Reading an antibody interface with vitellogenin-1

The target, from Caenorhabditis elegans vitellogenin-1, is: SVCKVQKNQIRTFDDVLYNTPLTTCYSLIAKDCSEEPTFAVLSKKTEKNSEEMIIKVIRGEQEIVAQLQNEEIRVKVDGKKILSEDYSAHQIERLGESDIVIELPEGEVRFDGYTIKTQLPSYSRKNQLCGLCGNNDDESTNEFYTSDNTETKDIEEFHRSYLLKNEECE

The starting antibody Fv is: VH: EVQLVQSGAEVKKPGSSVKVSCKASGGTFSTYVISWVRQAPGQGLEWMGVIIPIFGKANYAQKFQGRVTITADESTSTAYMELSSLRSEDTAVYYCARGPNYRTTFDYWGQGTLVTVSS VL: NFMLTQPHSVSESPGKTVTISCTRSSGSIASDYVQWYQQRPGSAPTTVIYEDYQRPSGVPDRFSGSIDSSSNSASLTISGLKTEDEADYYCQSYDSSNHYWVFGGGTKLTVL

Predicted starting complex, target first:
């Protein structure tokens, strides 16, 4: 299953397409919501009217943050910039000058500054995923469960429940 | 700018429990590493446990396993530490501290909460 | 589990240089980053050195950190001592094998 975030749109793990303009606050894209969480994928826009994003991946005890800077992907692991020759030591692969893959415990995240593709095995974490990418339950209807696990048909309520607001973003 | 503001001082009897709060502002609380560290009068710093709020699961120092519960509320950006079965040795200042990840510094500290356990 | 051992106290005159040691009891000091915190009386600690050598923004360059593998220790060096440097100093490292933060016992710096 693949979830794609691009151009203010999300196509969920269950192939549901909807518009969700991300903000400069992080939103939860996909997370392991089992009793033993292993990863979280978050994203925000660099600027209010930009299609360019910053991705944050929490993987076990590591934080990985990536964004374009000067037309190159800049990667920080645990707050420290790493060079592309060191990517493999952190289970990151460079596919092109601005295109990377970050390994997850049972999948991967591909990111190029403008598109986030989260790929998980179809059997993995069934009904134990949460976030804007949905729960990966093989059901393409009634997929919008808020962060408190309440079903809604209101896209704005769904999106708002995964938005991580703070005083410094909008 | 990140700030951590803790709840006020408490006086407790042996055998009771205390719950200290730590409200964060100025950052993405859900992805921070929030630790609790205590300091008995005249003594050094002692790490108690940690939580990453977005995962909701805490890890504890072995000394405190079974007596401490660390939780986080993402909607209020507040972390909590509850210590049960209090003894006089638990008299200390309790700090919350955060960092962006497990392996680096605690870059912001709360002001501390004095817990006094006396008969 | 390893321990970090610091001298209980050190003293030195204004304008001089002091070094505070932090010795690791087992495993290599180089295996995990060392941080240093300053704590003035009645205040929460603040970071003066992180990742062995790095200074946070706002910390003067007269504060420096070092690692000595032969003595299995880290050191905090403060040059050009000022009376405002009088405080307790703690080293800290992360025990990656046991997922546990370890603090040194602390060193009281007196500036006479």
């Amino acid at each position: 299953s693949v979830c794609k975030v691009q151009k203010n749109q999300i196509r969920t793990f269950d192939d549901v397409l909807y518009n969700t303009p991300l903000t400069t606050c992080y939103s939860l894209i996909a997370k392991d919501c089992s009793e033993e969480p292993t990863f979280a994928v978050l994203s925000k826009k660099t600027e209010k009217n930009s299609e360019e994003m910053i991705i944050k991946v929490i993987r076990g005890e590591q934080e990985i943050v990536a964004q374009l800077q000067n037309e190159e992907i800049r990667v920080k692991v645990d707050g420290k910039k790493i060079l592309s020759e060191d990517y493999s030591a952190h289970q990151i692969e460079r596919l092109g000058e601005s295109d990377i893959v970050i390994e997850l415990p049972e999948g991967e995240v591909r990111f190029d500054g403008y598109t986030i593709k989260t790929q998980l095995p179809s059997y993995s974490r069934k009904n134990q995923l949460c976030g804007l990418c949905g729960n990966n339950d093989d059901e393409s209807t009634n997929e919008f469960y808020t962060s408190d696990n309440t079903e809604t048909k209101d896209i704005e309520e769904f999106h708002r429940s995964y938005l991580l607001k703070n005083e410094e973003c909008e | 700018e990140v700030q951590l503001v803790q709840s006020g001082a408490e006086v407790k009897k042996p055998g009771s429990s205390v719950k200290v709060s730590c409200k964060a502002s100025g950052g993405t609380f859900s992805t921070y590493v929030i630790s609790w560290v205590r300091q008995a009068p005249g003594q050094g710093l002692e790490w108690m446990g940690v939580i990453i709020p977005i995962f909701g699961k805490a890890n504890y120092a072995q000394k405190f396993q079974g007596r401490v519960t660390i939780t986080a509320d993402e909607s209020t950006s507040t972390a909590y530490m509850e210590l049960s079965s209090l003894r006089s040795e638990d008299t200390a200042v309790y700090y919350c501290a955060r960092g962006p990840n497990y392996r680096t510094t605690f870059d912001y500290w709360g002001q501390g909460t004095l817990v006094t356990v006396s008969s | 589990n390893f321990m970090l051992t610091q001298p209980h106290s050190v003293s030195e005159s204004p304008g001089k240089t002091v070094t505070i040691s932090c010795t690791r009891s087992s495993g290599s000091i180089a295996s995990d980053y060392v941080q240093w915190y300053q704590q003035r009386p009645g205040s929460a600690p603040t970071t003066v050195i992180y990742e062995d050598y790095q200074r946070p923004s706002g910390v003067p360059d007269r504060f420096s950190g070092s690692i000595d593998s032969s003595s299995n220790s880290a050191s905090l060096t403060i040059s050009g001592l000022k009376t405002e440097d009088e405080a307790d100093y703690y080293c800290q490292s992360y025990d990656s094998s046991n997922h546990y933060w370890v603090f040194g016992g602390g060193t009281k710096l007196t500036v006479l």

Antibody residues carry H: for the heavy chain or L: for the light, numbered sequentially along each chain. Target residues have no prefix. Every structure and effect described here comes from computation rather than measurement.

The site combines strand residues, including F39, L42, K56 and I58, with loops bearing Y26, the acidic E36, E61 and D78, and a tail running from L164 to C169. CDR-H1 lies against the strands and tail, CDR-H2 reaches the strands and E36, and both CDR3 loops meet E61. Each mutant is built from and compared with the working design, the best so far.

What follows from H:I52Y, which enlarges a CDR-H2 residue that only grazes G60?

Prediction: binding is weaker. The tyrosine rests against I58, but H:T31 loses L42 and I58, and H:S30 loses L164. The ring may gain its place at the expense of CDR-H1.

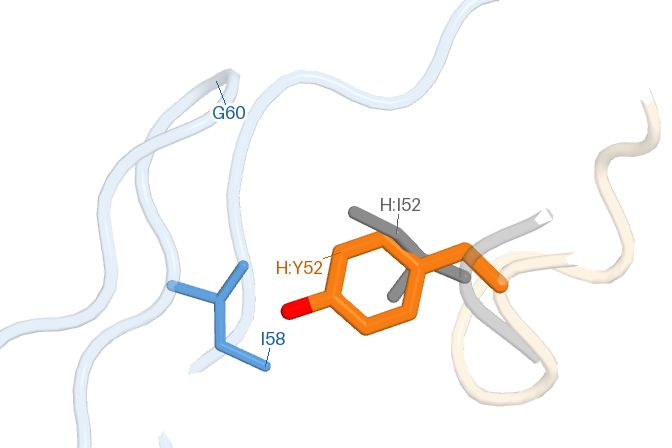
H:I52Y near I58 and G60, with the old side chain gray, the new one orange and target residues blue. Only one of the repeated predictions is pictured each time, with dashes for its possible hydrogen bonds; the text goes by what most predictions agree on, which may be fewer bonds.

How does H:I52R/H:K57R fare, replacing that same isoleucine and a CDR-H2 lysine that forms a salt bridge with E36?

Prediction: affinity decreases slightly. H:R52 meets I58, while H:R57 touches E36 without the salt bridge. Losing that pairing may contribute, since keeping a charge does not guarantee keeping its geometry.

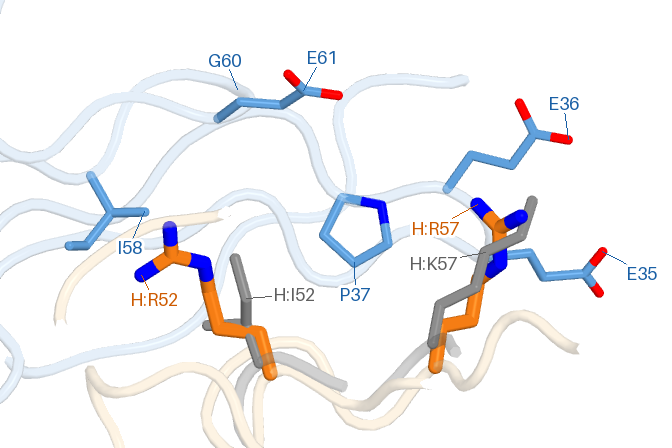
H:I52R/H:K57R with E36, P37, I58 and G60.

Neither H:G99 nor H:T105 in CDR-H3 steadily touches the target. What does H:G99S/H:T105A do?

Prediction: this is expected to be a far stronger binder, and it becomes the working design. The new residues make no steady contact either, so contacts do not explain the gain. The pair may favor a useful loop shape, but their separate effects are unknown.

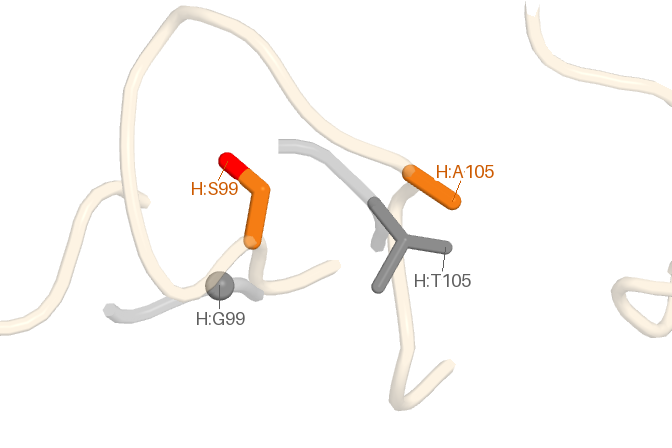
H:G99S/H:T105A, with no target residue close enough to draw.

In CDR-H1, H:T31 touches L42, K56 and I58 and hydrogen bonds to K56. H:I52 now has no steady partner, and H:K57 pairs with E36. What about H:T31I/H:I52R/H:K57R?

Prediction: the combination is expected to hurt. H:R52 reaches I58, but H:I31 gives up L42 and the hydrogen bond, and the E36 salt bridge disappears. Backbone bonds to the tail also go, so the cost may be spread across several places.

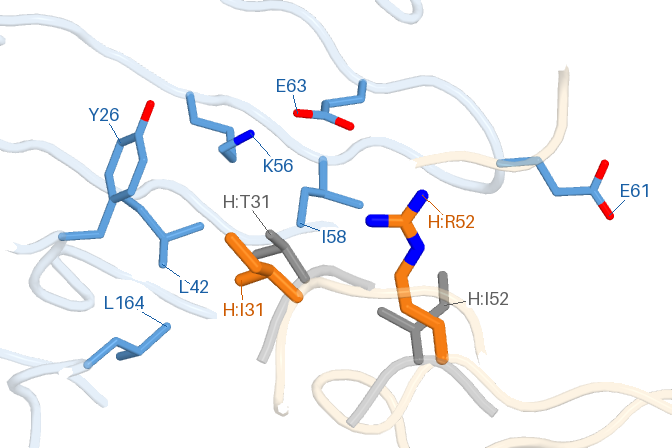
H:T31I/H:I52R among L42, K56, I58 and E63.

The backbone of H:G27 in CDR-H1 hydrogen bonds to N166 and E168. What happens when H:G27T adds a side chain?

Prediction: the mutation is tolerated, with no gain, and is not kept. Threonine only brushes N166, and backbone bonds to the tail are lost. A new hydrogen bond from H:T28 to N166 may compensate.

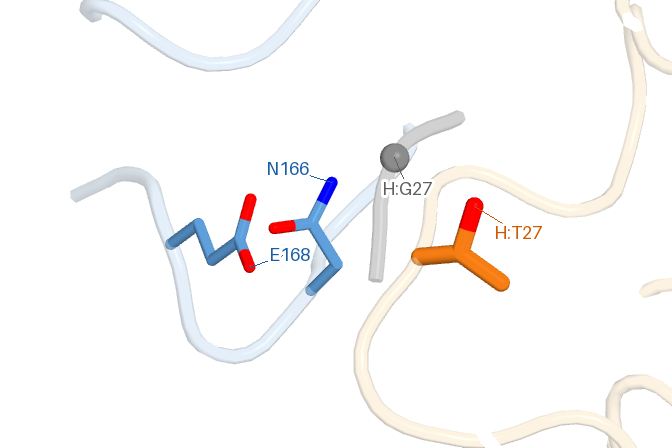
H:G27T beside N166 and E168.

What is the effect of H:S99G/H:A105Y, at the CDR-H3 positions that lack steady target contacts?

Prediction: binding is far weaker, and the antibody can no longer be placed reliably on the target. Restoring flexible glycine, adding bulky tyrosine, or both may disturb the loop.

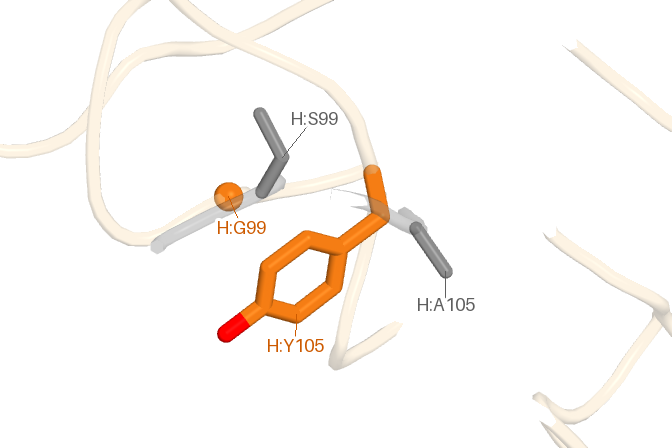
H:S99G/H:A105Y, with no target residue within drawing range.

H:T28 in CDR-H1 lies against Y26 and L164, while L:S96 in CDR-L3 has no steady partner. How does H:T28Y/L:S96R compare?

Prediction: affinity increases, and both mutations enter the working design. H:Y28 contacts Y26, L164 and N166, hydrogen bonding to N166 and the Y26 backbone, although nearby backbone bonds to the tail are lost. L:R96 makes no steady contact. Tyrosine, with its broad ring and polar tip, is the likelier contributor, though it is not tested alone.

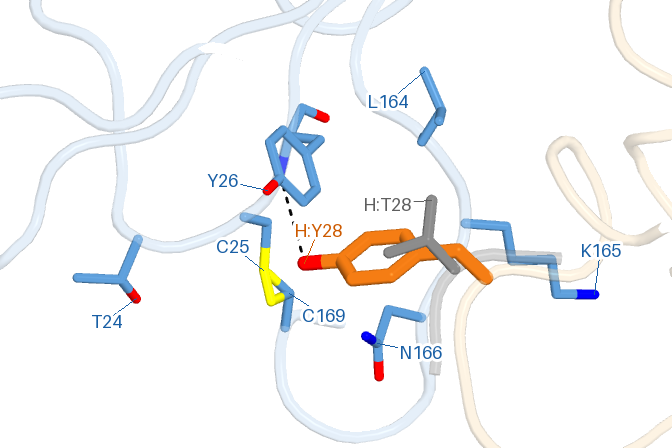
H:T28Y with Y26, L164, N166 and C169.

H:T31 now touches only I58, H:I52 grazes G60, and H:Y108 in CDR-H3 has no steady contact. What comes of H:T31L/H:I52R/H:Y108S?

Prediction: binding is about the same, so the working design stays. H:L31 meets L42, K56 and L164, and H:R52 lies on I58 and forms a salt bridge with E63. Losses elsewhere, such as the contact of L:Y33 with K80, may offset these additions.

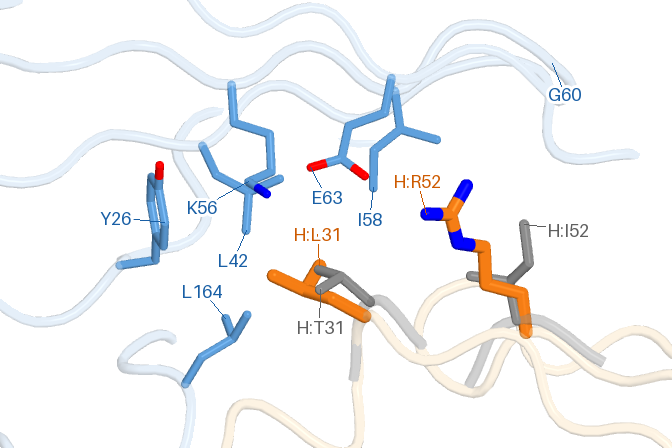
H:T31L/H:I52R near L42, K56, I58, E63 and L164.

And H:T31L alone, replacing the threonine that touches I58?

Prediction: affinity is essentially unchanged, and the mutant is set aside. Leucine again reaches L42, K56 and L164, but H:I54 loses L42 and H:Y28 loses its hydrogen bond to N166. This looks like an even trade.

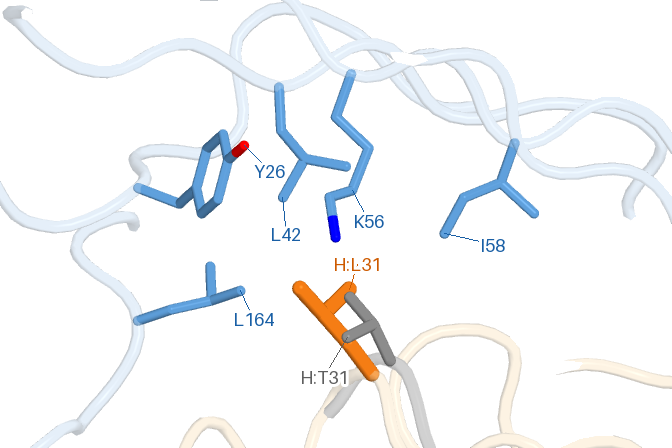
H:T31L among Y26, L42, K56, I58 and L164.

L:Q54 in CDR-L2 has no steady contact with the target. What does a negative charge do in L:Q54E?

Prediction: the change is neutral and is not carried forward. Glutamate finds no steady partner either, which probably explains why it matters little.

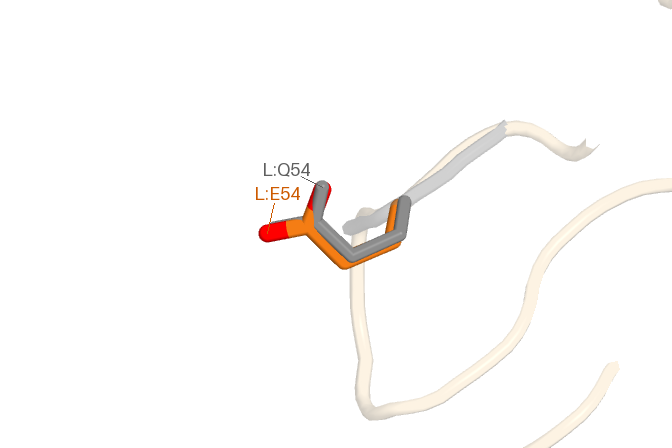
L:Q54E, with no target residue near enough to show.

In CDR-H3, H:P100 brushes E63, while H:A105 and H:Y108 lack steady contacts. H:I52 still grazes G60. How does H:I52R/H:P100E/H:A105P/H:Y108S turn out?

Prediction: the set is damaging. H:E100 sits near the like-charged E63, H:R52 touches I58 without a salt bridge, and H:N101 loses D78. Charge repulsion and a loop reshaped by moving its proline are both plausible causes.

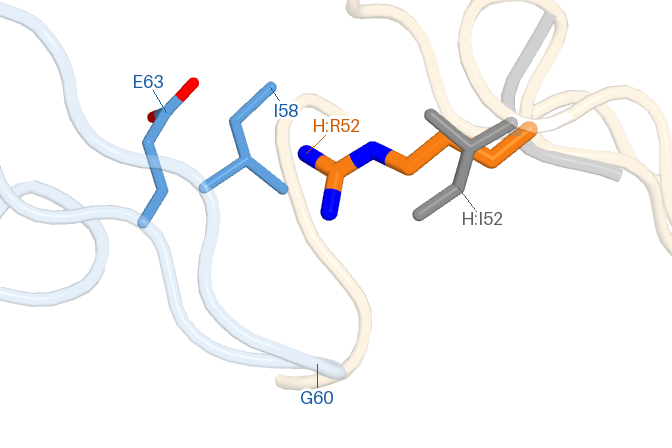
H:I52R beside I58, G60 and E63.

What about H:T31L/H:I52R, exchanging just the residues that touch I58 and skim G60, respectively?

Prediction: binding is slightly stronger, and this becomes the working design. H:L31 contacts L42, K56 and L164, while H:R52 covers I58 and pairs with E63. Leucine alone is neutral, so arginine appears to help in this setting. Its salt bridge has appeared only alongside H:L31, which may leave it room at I58. The earlier version that includes H:Y108S shows no gain, suggesting a small cost for that mutation.

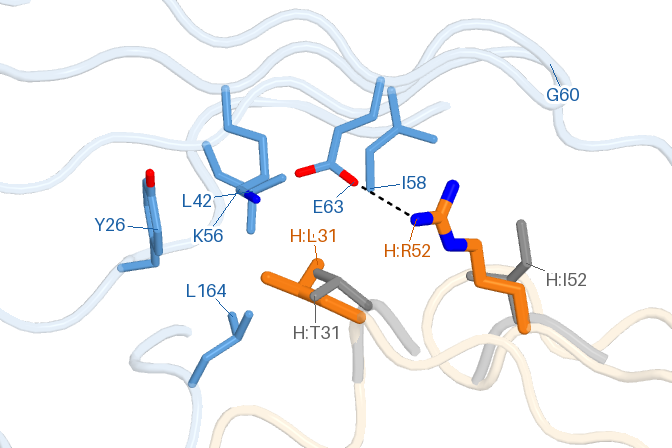
H:T31L/H:I52R with L42, K56, I58, E63 and L164.

H:G27 now lightly touches K165 and N166, and H:Y28 lies against Y26, L164 and N166 while bonding to the Y26 backbone. What does H:G27N/H:Y28S bring?

Prediction: affinity decreases sharply. The new residues hydrogen bond farther along the tail, H:N27 to the E168 backbone and H:S28 to E167, but the tyrosine's contacts and the E63 salt bridge vanish. Small polar groups apparently do not replace the ring's packing.

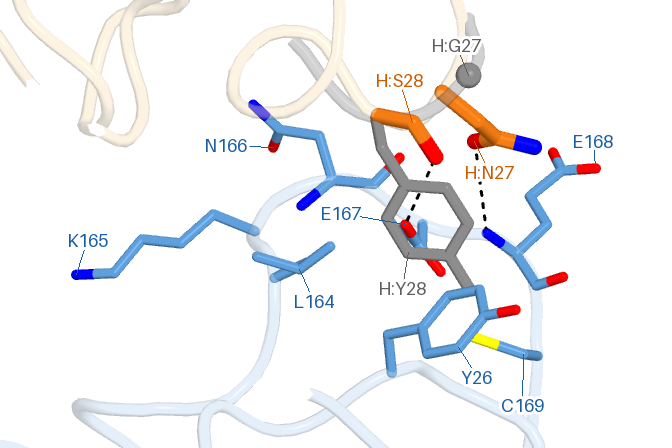
H:G27N/H:Y28S near Y26, L164, N166, E167 and E168.

H:Y28 sits by Y26 and the tail, H:L31 touches L42, K56 and L164, and L:R96 has no steady partner. What if H:Y28T/H:L31T/L:R96S restores their starting identities?

Prediction: this is expected to be a much weaker binder. H:T31 recovers its original contacts and backbone bonds to the tail return, but H:T28 touches only L164, and H:R52 loses E63. The result suggests that the larger side chains work together, without isolating any one.

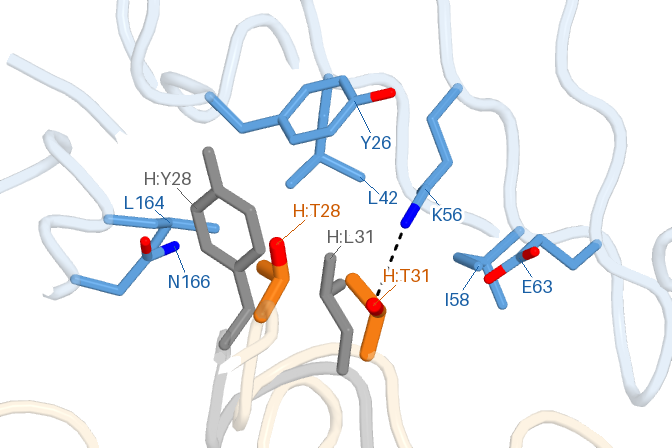
H:Y28T/H:L31T among Y26, L42, K56, I58 and L164.

The best design overall carries H:T28Y/H:T31L/H:I52R/H:G99S/H:T105A/L:S96R, and its predicted binding is far stronger than that of the starting antibody, with a confidently modelled interface.

Its sequence is: VH: EVQLVQSGAEVKKPGSSVKVSCKASGGYFSLYVISWVRQAPGQGLEWMGVIRPIFGKANYAQKFQGRVTITADESTSTAYMELSSLRSEDTAVYYCARSPNYRTAFDYWGQGTLVTVSS VL: NFMLTQPHSVSESPGKTVTISCTRSSGSIASDYVQWYQQRPGSAPTTVIYEDYQRPSGVPDRFSGSIDSSSNSASLTISGLKTEDEADYYCQSYDRSNHYWVFGGGTKLTVL

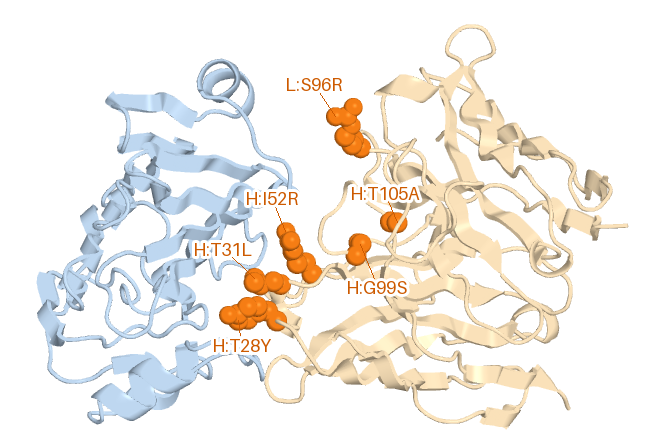
The whole final complex, with the target pale blue, the binder pale orange and side chains that differ from the start as orange spheres.

Against this target, the predictions favor broad packing surrounded by matched polar groups. That means tyrosine at H:28 against Y26 and L164, leucine at H:31 against L42 and K56, and the unchanged hydrophobic H:I54 and H:F55 over the strands. Around them, H:R52 pairs with E63, H:K57 with E36 and L:E51 with K80, while H:N101 hydrogen bonds to the D78 backbone and L:Y94 and L:H99 to E61.

They also favor serine at H:99 together with alanine at H:105, although neither steadily touches the target, and they favor arginine at H:52 only in company with H:L31. They disfavor tyrosine at H:52 and, on evidence from combined mutations, a small residue at H:28, arginine at H:57, an acid at H:100 beside E63, and tyrosine or proline at H:105.